# Editing a minibinder against a SMODS and SLOG-associating 2TM effector domain-containing protein

The target is a SMODS and SLOG-associating 2TM effector domain-containing protein from Cyanophyceae.

Target sequence: MPERNELREAQEALQKELGLCADRFTHECKLNQRWDLGLTAAAIVFTLLTAVTGTLEDGSLLPGKYQKILTGVFGAISVAIQSAVTKFPVQERARSYRRLRNEMYILQQDLQGLDEAKAGEDLKTIRSQYTKMLRDEVEMP

Starting binder: SKIKKKVIAILLISIGIISYFIEKKLKKLKKEKGGNPEDIEFLESQKNLLKSQLKRVKEMAND

Here is the predicted structure of the unmutated complex.
Amino acid sequence: MPERNELREAQEALQKELGLCADRFTHECKLNQRWDLGLTAAAIVFTLLTAVTGTLEDGSLLPGKYQKILTGVFGAISVAIQSAVTKFPVQERARSYRRLRNEMYILQQDLQGLDEAKAGEDLKTIRSQYTKMLRDEVEMP
Amino acid sequence: SKIKKKVIAILLISIGIISYFIEKKLKKLKKEKGGNPEDIEFLESQKNLLKSQLKRVKEMAND
């Protein structure tokens, strides 16, 4: 039956599309998590350097003028990094991509469990939900 | 991942150590007559920065 073959092909194409999108959301989630961890760790390292150079006696590591200059530089770098991670919400973006990925997995399960009698209507519903998730990604901060 | 958990643990320990030394130095400076107010303000700003860093690292641990 041509209709059944066309429906099965549409279902298989959607299943593949959902899988590729879930993989992309996983990659974006991991990318944002890596930036969050990396920048936060860097800020903490510069805070450590600031605290060490700022609490030691002048001239302990370097001549007094250079030790104060280093403390100021390390402090400024640490503040700049911390400001950057606050203004670019990589942590919230990672959570949103994880949520979207999980919703994509649910759609894949819904697609696998389609009732043959309602398959055409259910496919339309699943594609509508998929399109909504793509819109939600675009509207993410 | 096991590597992410180890890095987070190291960051939490580092924040704790840095906070301890900053608080100790702050208490000493506040007790001294003639303590430099610019040094106190500097250390207070670093303490606030560490509080923000701690909150962020705790959120990573819950992710």
């Amino acid at each position: 039956m041509p209709e059944r073959n066309e429906l099965r092909e549409a279902q298989e194409a959607l299943q593949k599309e959902l899988g590729l999108c879930a993989d992309r959301f996983t990659h974006e989630c991991k990318l944002n998590q890596r930036w969050d961890l990396g920048l936060t760790a860097a800020a903490i390292v510069f805070t450590l350097l600031t605290a060490v150079t700022g609490t030691l006696e002048d001239g302990s590591l370097l001549p007094g003028k250079y030790q104060k200059i280093l403390t100021g530089v390390f402090g400024a770098i640490s503040v700049a990094i911390q400001s950057a991670v606050t203004k670019f919400p990589v942590q919230e973006r990672a959570r949103s991509y994880r949520r979207l990925r999980n919703e994509m997995y649910i759609l894949q399960q819904d697609l696998q469990g389609l009732d043959e009698a309602k398959a055409g209507e259910d496919l339309k519903t699943i594609r509508s939900q998929y399109t909504k998730m793509l819109r939600d990604e675009v509207e993410m901060p | 991942s096991k590597i992410k958990k180890k890095v987070i643990a190291i960051l939490l320990i580092s924040i704790g150590i840095i906070s301890y030394f900053i608080e100790k130095k702050l208490k000493k400076l506040k007790k001294e007559k003639g303590g430099n107010p610019e040094d106190i303000e500097f250390l207070e700003s670093q303490k606030n920065l560490l509080k923000s860093q701690l909150k962020r690292v705790k959120e990573m641990a819950n992710d």

Every structure and binding outcome here is computed, and none is measured.

## Leu49Arg

Leu49, on the binder's second helix, rests against target Ser78 and Gln82. What happens if it becomes arginine?

Result: The edit is predicted to strengthen binding, and this variant becomes the current lead. Arg49 lies against target Thr47, and binder Arg56 trades a hydrogen bond to the target's Val85 backbone for one to Thr40. This resettling may matter more than the charge, which finds no salt bridge.

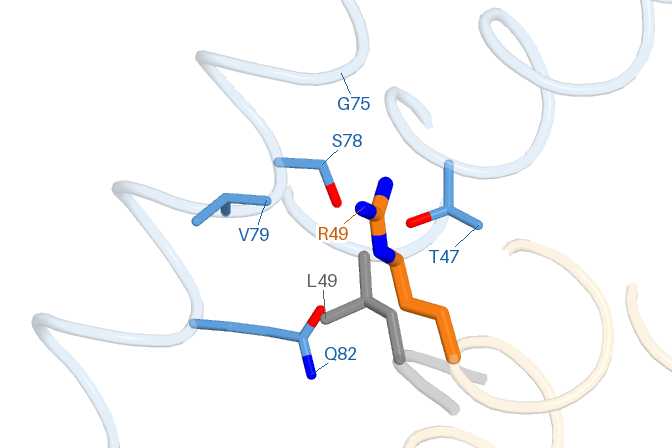
Leu49Arg with target Thr47, Ser78 and Gln82, showing the old side chain in gray, the new in orange and the target's residues in blue. The close-ups each come from a single predicted structure, whose polar contacts are dashed; some don't hold up in repeat predictions, and the text doesn't count them.

## Ile18Phe

On the first helix, Ile18 touches target Leu48. How does an aromatic ring fare here?

Result: Affinity is expected to rise, so Phe18 joins the current lead. The ring meets both Leu48 and Val52, and covering more of this hydrophobic patch may help.

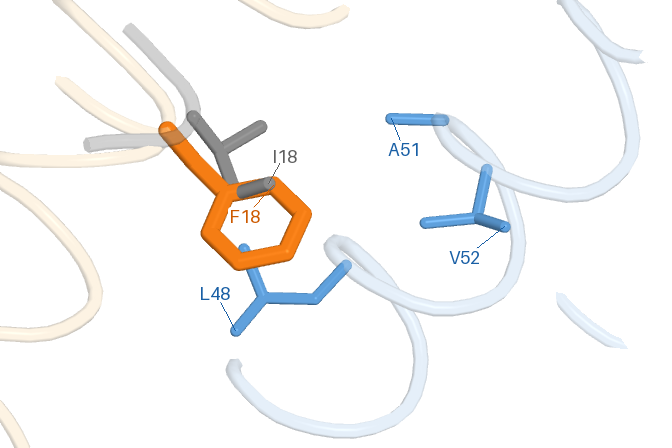
Ile18Phe with target Leu48, Ala51 and Val52.

## Gln46Asn

Gln46, on the second helix, now contacts target Ala51. Does shortening it matter?

Result: Asparagine is predicted to be tolerated, but is not adopted. It still reaches Ala51, so the extra length seems unnecessary.

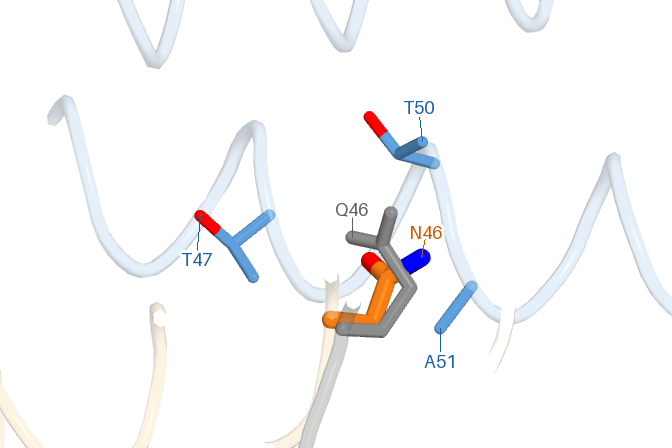
Gln46Asn with target Thr47, Thr50 and Ala51.

## Lys25Leu

In the current lead, first-helix Lys25 has no steady target contact. What would leucine do?

Result: Predicted binding is unchanged, and Lys25 stays. Leucine finds no lasting partner either.

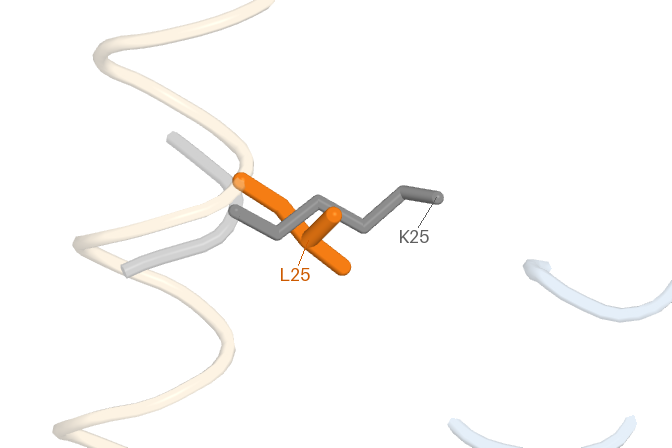
Lys25Leu, with no target residue close enough to draw.

## Lys6Ala

Lys6, early in the first helix, also lacks a steady partner. What follows from trimming it to alanine?

Result: The edit is predicted to be neutral and is set aside. Ala6 likewise stays clear of the target.

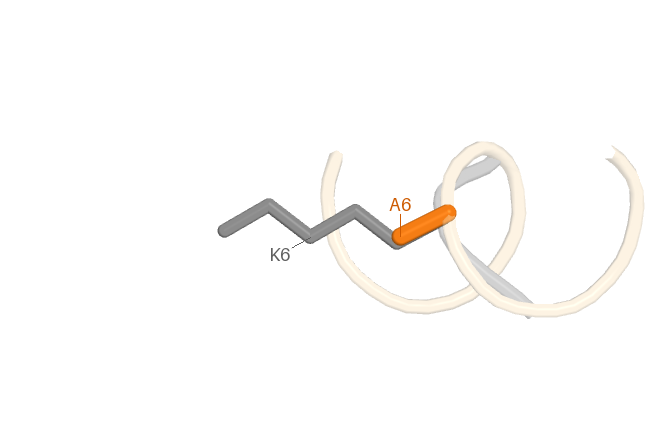
Lys6Ala, with no target residue near enough to show.

## Gln53Ser

Gln53, on the second helix, lies against target Ile44 and hydrogen-bonds to Thr47, Gln82 and the Ala43 backbone. Can serine take its place?

Result: This variant is predicted to bind far more weakly, so Gln53 remains. Serine keeps the Ile44 contact but loses the hydrogen bonds. Its hydroxyl is probably too short to bridge partners that glutamine's amide, both donor and acceptor, can reach together.

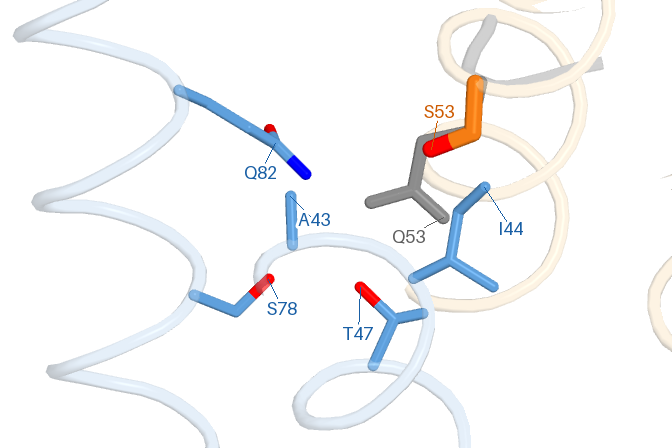
Gln53Ser with target Ala43, Ile44, Thr47 and Gln82.

## Leu11Phe

First-helix Leu11 nestles against target Ala41 and Ile44. What does a larger hydrophobic side chain bring?

Result: Phenylalanine is expected to reduce affinity and is dropped. It adds contacts with target Leu37 and Thr40, but binder Lys4, Phe18 and Arg49 lose theirs with Leu37, Val52 and Thr47, respectively. The ring may nudge the binder out of position.

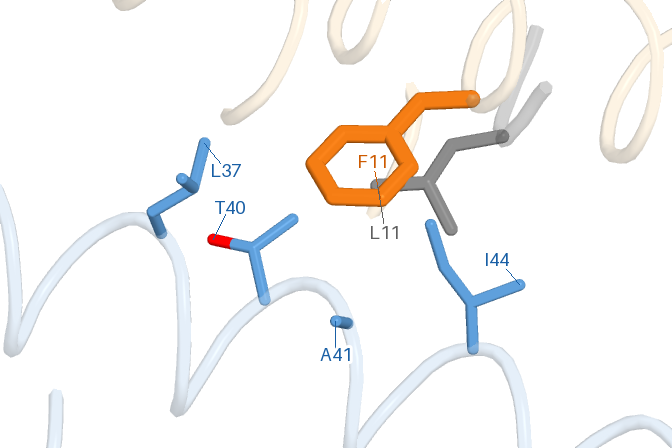
Leu11Phe with target Leu37, Thr40, Ala41 and Ile44.

## Glu59Gln

Glu59, late in the second helix, only grazes target Gln91. Does removing its charge matter?

Result: The change is predicted to be tolerated and goes no further. Gln59 sits more closely against Gln91, apparently to little effect.

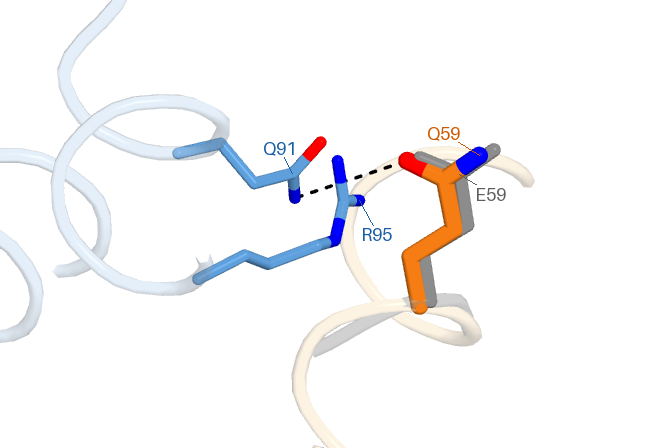
Glu59Gln with target Gln91 and Arg95.

## Lys4Arg + Asp39Met

Lys4, on the first helix, touches target Leu37, while Asp39, on the second, has no steady contact. How do arginine and methionine do together?

Result: The pair is predicted to be advantageous, and both edits enter the current lead. Arg4 spans target Gln33 and Leu37, while Met39 reaches Thr55. Extending the interface at opposite ends may explain the gain, though neither edit can be credited alone.

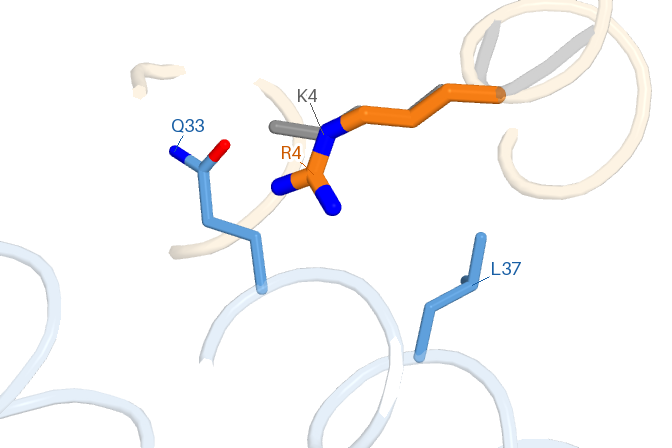
Lys4Arg with target Gln33 and Leu37.

## Ile15Val + Phe18Met

Along the first helix, Ile15 meets target Ile44, and Phe18 covers Leu48 and Val52. What if both shrink?

Result: Expected affinity holds steady, and the current lead stands. Val15 keeps Ile44 and Met18 keeps Leu48, which may suffice, although Met18 misses Val52 and binder Leu50 leaves Leu48.

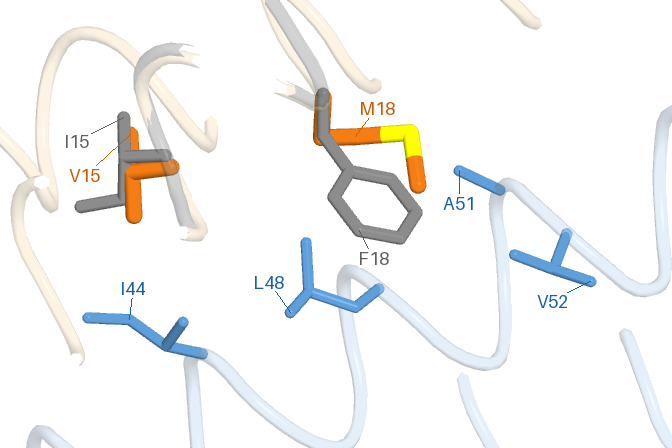
Ile15Val + Phe18Met with target Ile44, Leu48 and Val52.

## Leu50Met

Second-helix Leu50 leans on target Thr47 and Leu48. How does the more flexible methionine compare?

Result: It is predicted to bind about as tightly, and Leu50 is retained. Met50 offers similar nonpolar bulk to the same partners.

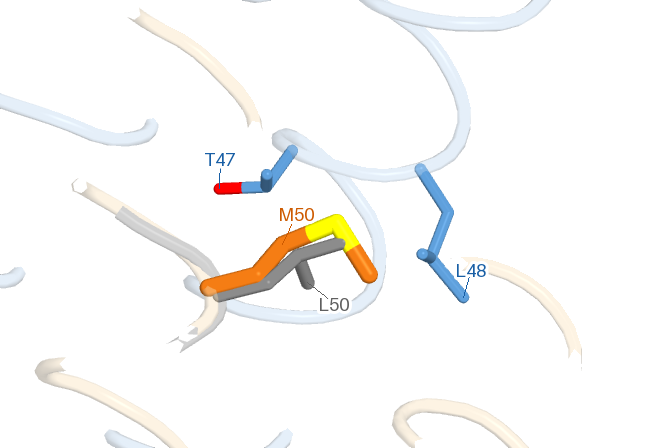
Leu50Met with target Thr47 and Leu48.

## Leu11Ser + Met60Tyr

Leu11 contacts target Ala41 and Ile44, and Met60, late in the second helix, lies across Asp36, Leu37 and Thr40. What do serine and tyrosine do here?

Result: The combination is predicted to be damaging and is discarded. Ser11 scarcely reaches Ile44. Tyr60 keeps Asp36 and Leu37 and hydrogen-bonds to the target's Gln33 backbone, but leaves Thr40, as does the hydrogen bond from binder Arg56. Lost hydrophobic packing at position 11 is a plausible cause, though tyrosine could also be responsible.

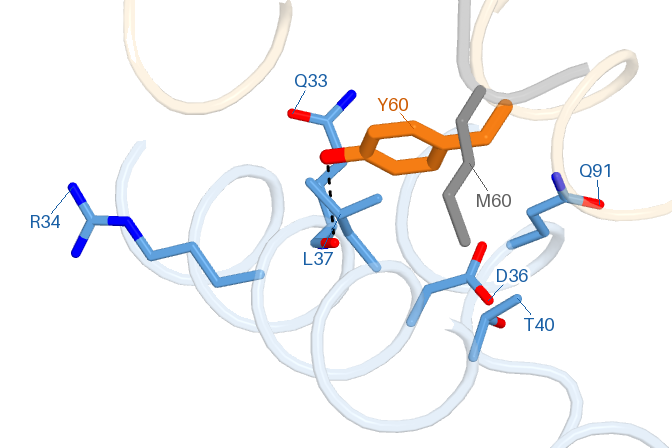
Met60Tyr with target Gln33, Asp36, Leu37 and Thr40.

## Arg49Gln + Met60Ile

On the second helix, Arg49 touches target Thr47, and Met60 covers Asp36, Leu37 and Thr40. What comes of glutamine and isoleucine?

Result: Both together are predicted to be tolerated, and neither is kept. Gln49 only brushes the target, while Ile60 retains methionine's partners. Binder Gln53 and Arg56 lose hydrogen bonds to Gln82 and Thr40, perhaps offset by a new one from Arg56 to target Gln91.

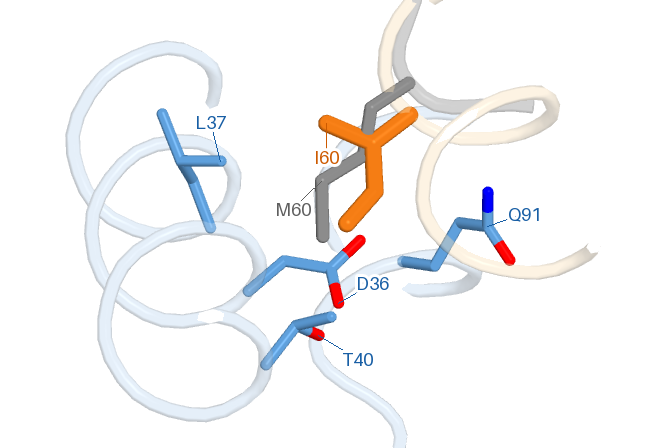
Met60Ile with target Asp36, Leu37 and Thr40.

## Val7Ala

Val7, on the first helix, rests on target Leu37. Is a methyl group enough?

Result: No shift in affinity is expected, and Val7 stays. Alanine still touches Leu37, which may be sufficient even though binder Arg4 slips off it.

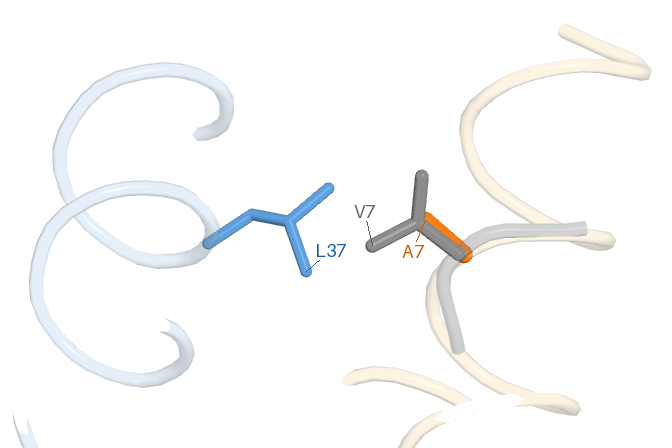
Val7Ala with target Leu37.

## Ser14Ile + Phe18Ile

First-helix Ser14 skims target Leu48, while Phe18 covers Leu48 and Val52. What if both become isoleucine?

Result: Predicted binding stays level, leaving the current lead in place. Ile14 just grazes Ile44, Ile18 keeps only Leu48, and binder Arg4, Gln46 and Leu50 lose contacts. The contacts do not explain why this costs so little, but the ring appears dispensable in this combination.

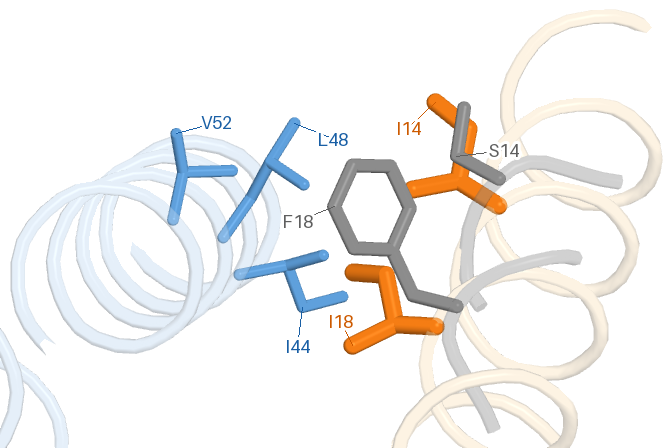
Ser14Ile + Phe18Ile with target Ile44, Leu48 and Val52.

## Met60Ile

Met60 spans target Asp36, Leu37 and Thr40. How does isoleucine behave there without an accompanying edit?

Result: Alone, it is predicted to be neutral and is not carried forward. Ile60 covers the same patch, which seems enough, although the hydrogen bond from binder Arg56 to Thr40 goes and binder Asp63 approaches the like-charged target Asp36.

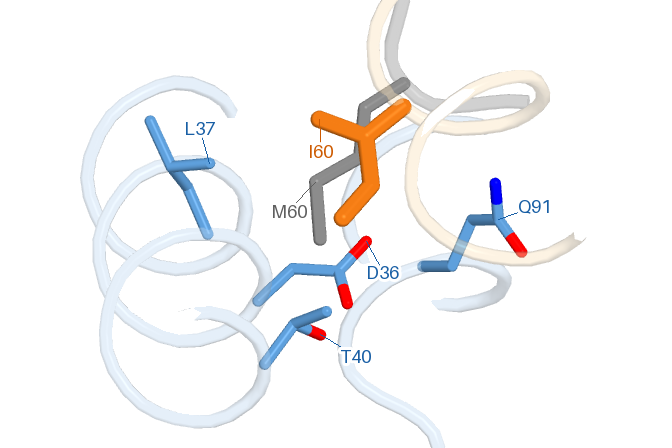
Met60Ile with target Asp36, Leu37, Thr40 and Gln91.

## Val7Ile

Back on the first helix, Val7 contacts target Leu37. What does an extra carbon do?

Result: Isoleucine is predicted to be tolerated, and valine remains. Leu37 is still the only partner, suggesting a site with some latitude in size.

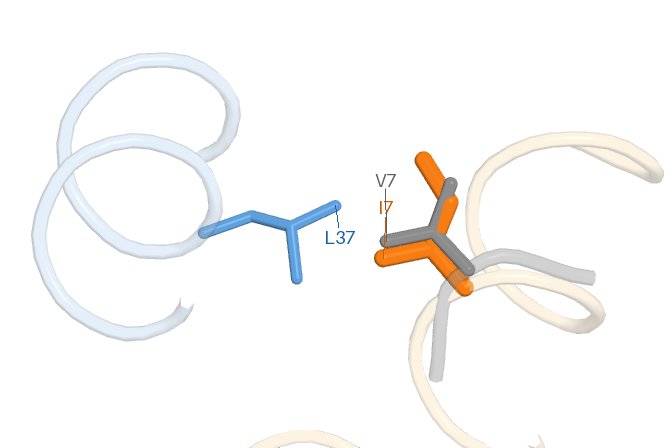
Val7Ile with target Leu37.

## Gln46Ile

Second-helix Gln46 touches target Ala51. How does a branched, nonpolar replacement fare?

Result: Affinity is expected to stay much the same, so the edit is left out. Ile46 turns to Thr47 and Thr50, apparently an even trade.

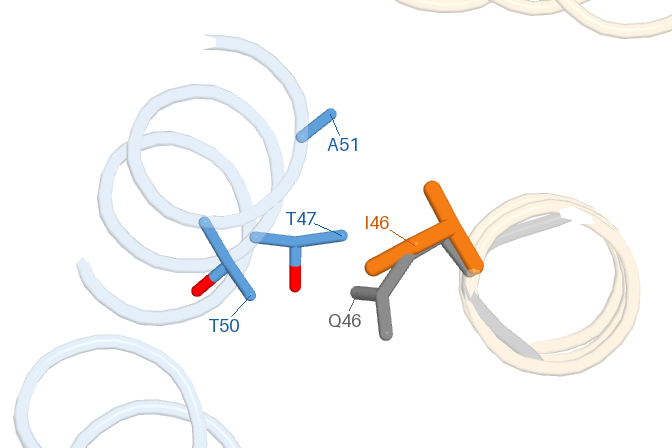
Gln46Ile with target Thr47, Thr50 and Ala51.

## Arg49Leu + Ser52Gln

On the second helix, Arg49 lies against target Thr47, and Ser52 skims Gln82. What happens when leucine returns alongside a glutamine?

Result: This variant is predicted to bind like the current lead, which is retained. Leu49 now meets Thr47, its partner having changed since the starting design, and Gln52 still only skims Gln82. Arginine's charge therefore seems inessential in this setting.

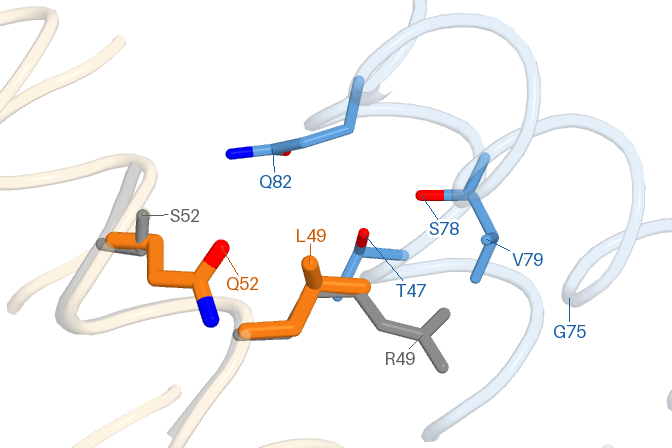
Arg49Leu + Ser52Gln with target Thr47, Ser78 and Gln82.

## The final design

The best design carries Lys4Arg + Ile18Phe + Asp39Met + Leu49Arg. Its interface is modelled with confidence, and it is predicted to bind far more tightly than the starting binder.

Final binder: SKIRKKVIAILLISIGIFSYFIEKKLKKLKKEKGGNPEMIEFLESQKNRLKSQLKRVKEMAND

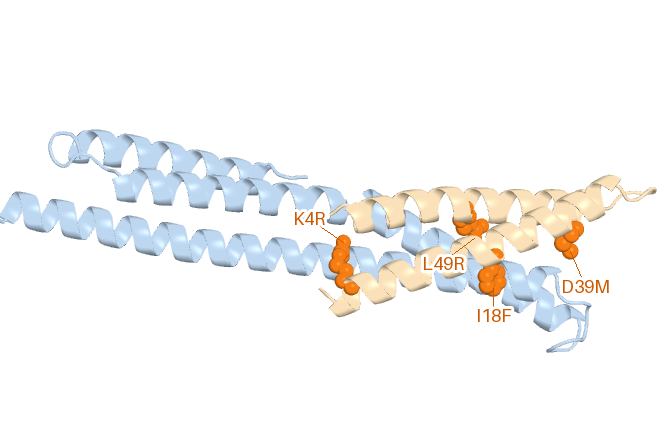
The final complex, with the target in pale blue, the binder in pale orange and side chains that differ from the start as orange spheres.

## What this target wants

The predictions favor hydrophobic packing along the target's helical face from Leu37 to Val52, anchored by a polar centre. The clearest preference is for binder Gln53, long enough to hydrogen-bond to target Thr47, Gln82 and the Ala43 backbone. Binder position 11 favors leucine against target Ala41 and Ile44.

Binder positions 7, 15, 18, 50 and 60 accept the aliphatic or methionine replacements tried, some only in pairs. Phenylalanine at 18 and arginine at 49 each improve predicted binding when introduced, yet both can be replaced in later combinations. Arg4 and Met39 are favored together, reaching target Gln33 and Thr55.

In the final model, binder Phe42 packs around target Thr50 and Ala51, while Arg56 and Asp63 form salt bridges with target Asp36 and Arg95, though none of these positions is varied. Edits at binder positions 6, 25, 46 and 59 make little predicted difference.

The predictions argue against shortening Gln53 to serine, enlarging Leu11 to phenylalanine, or combining Ser11 with Tyr60.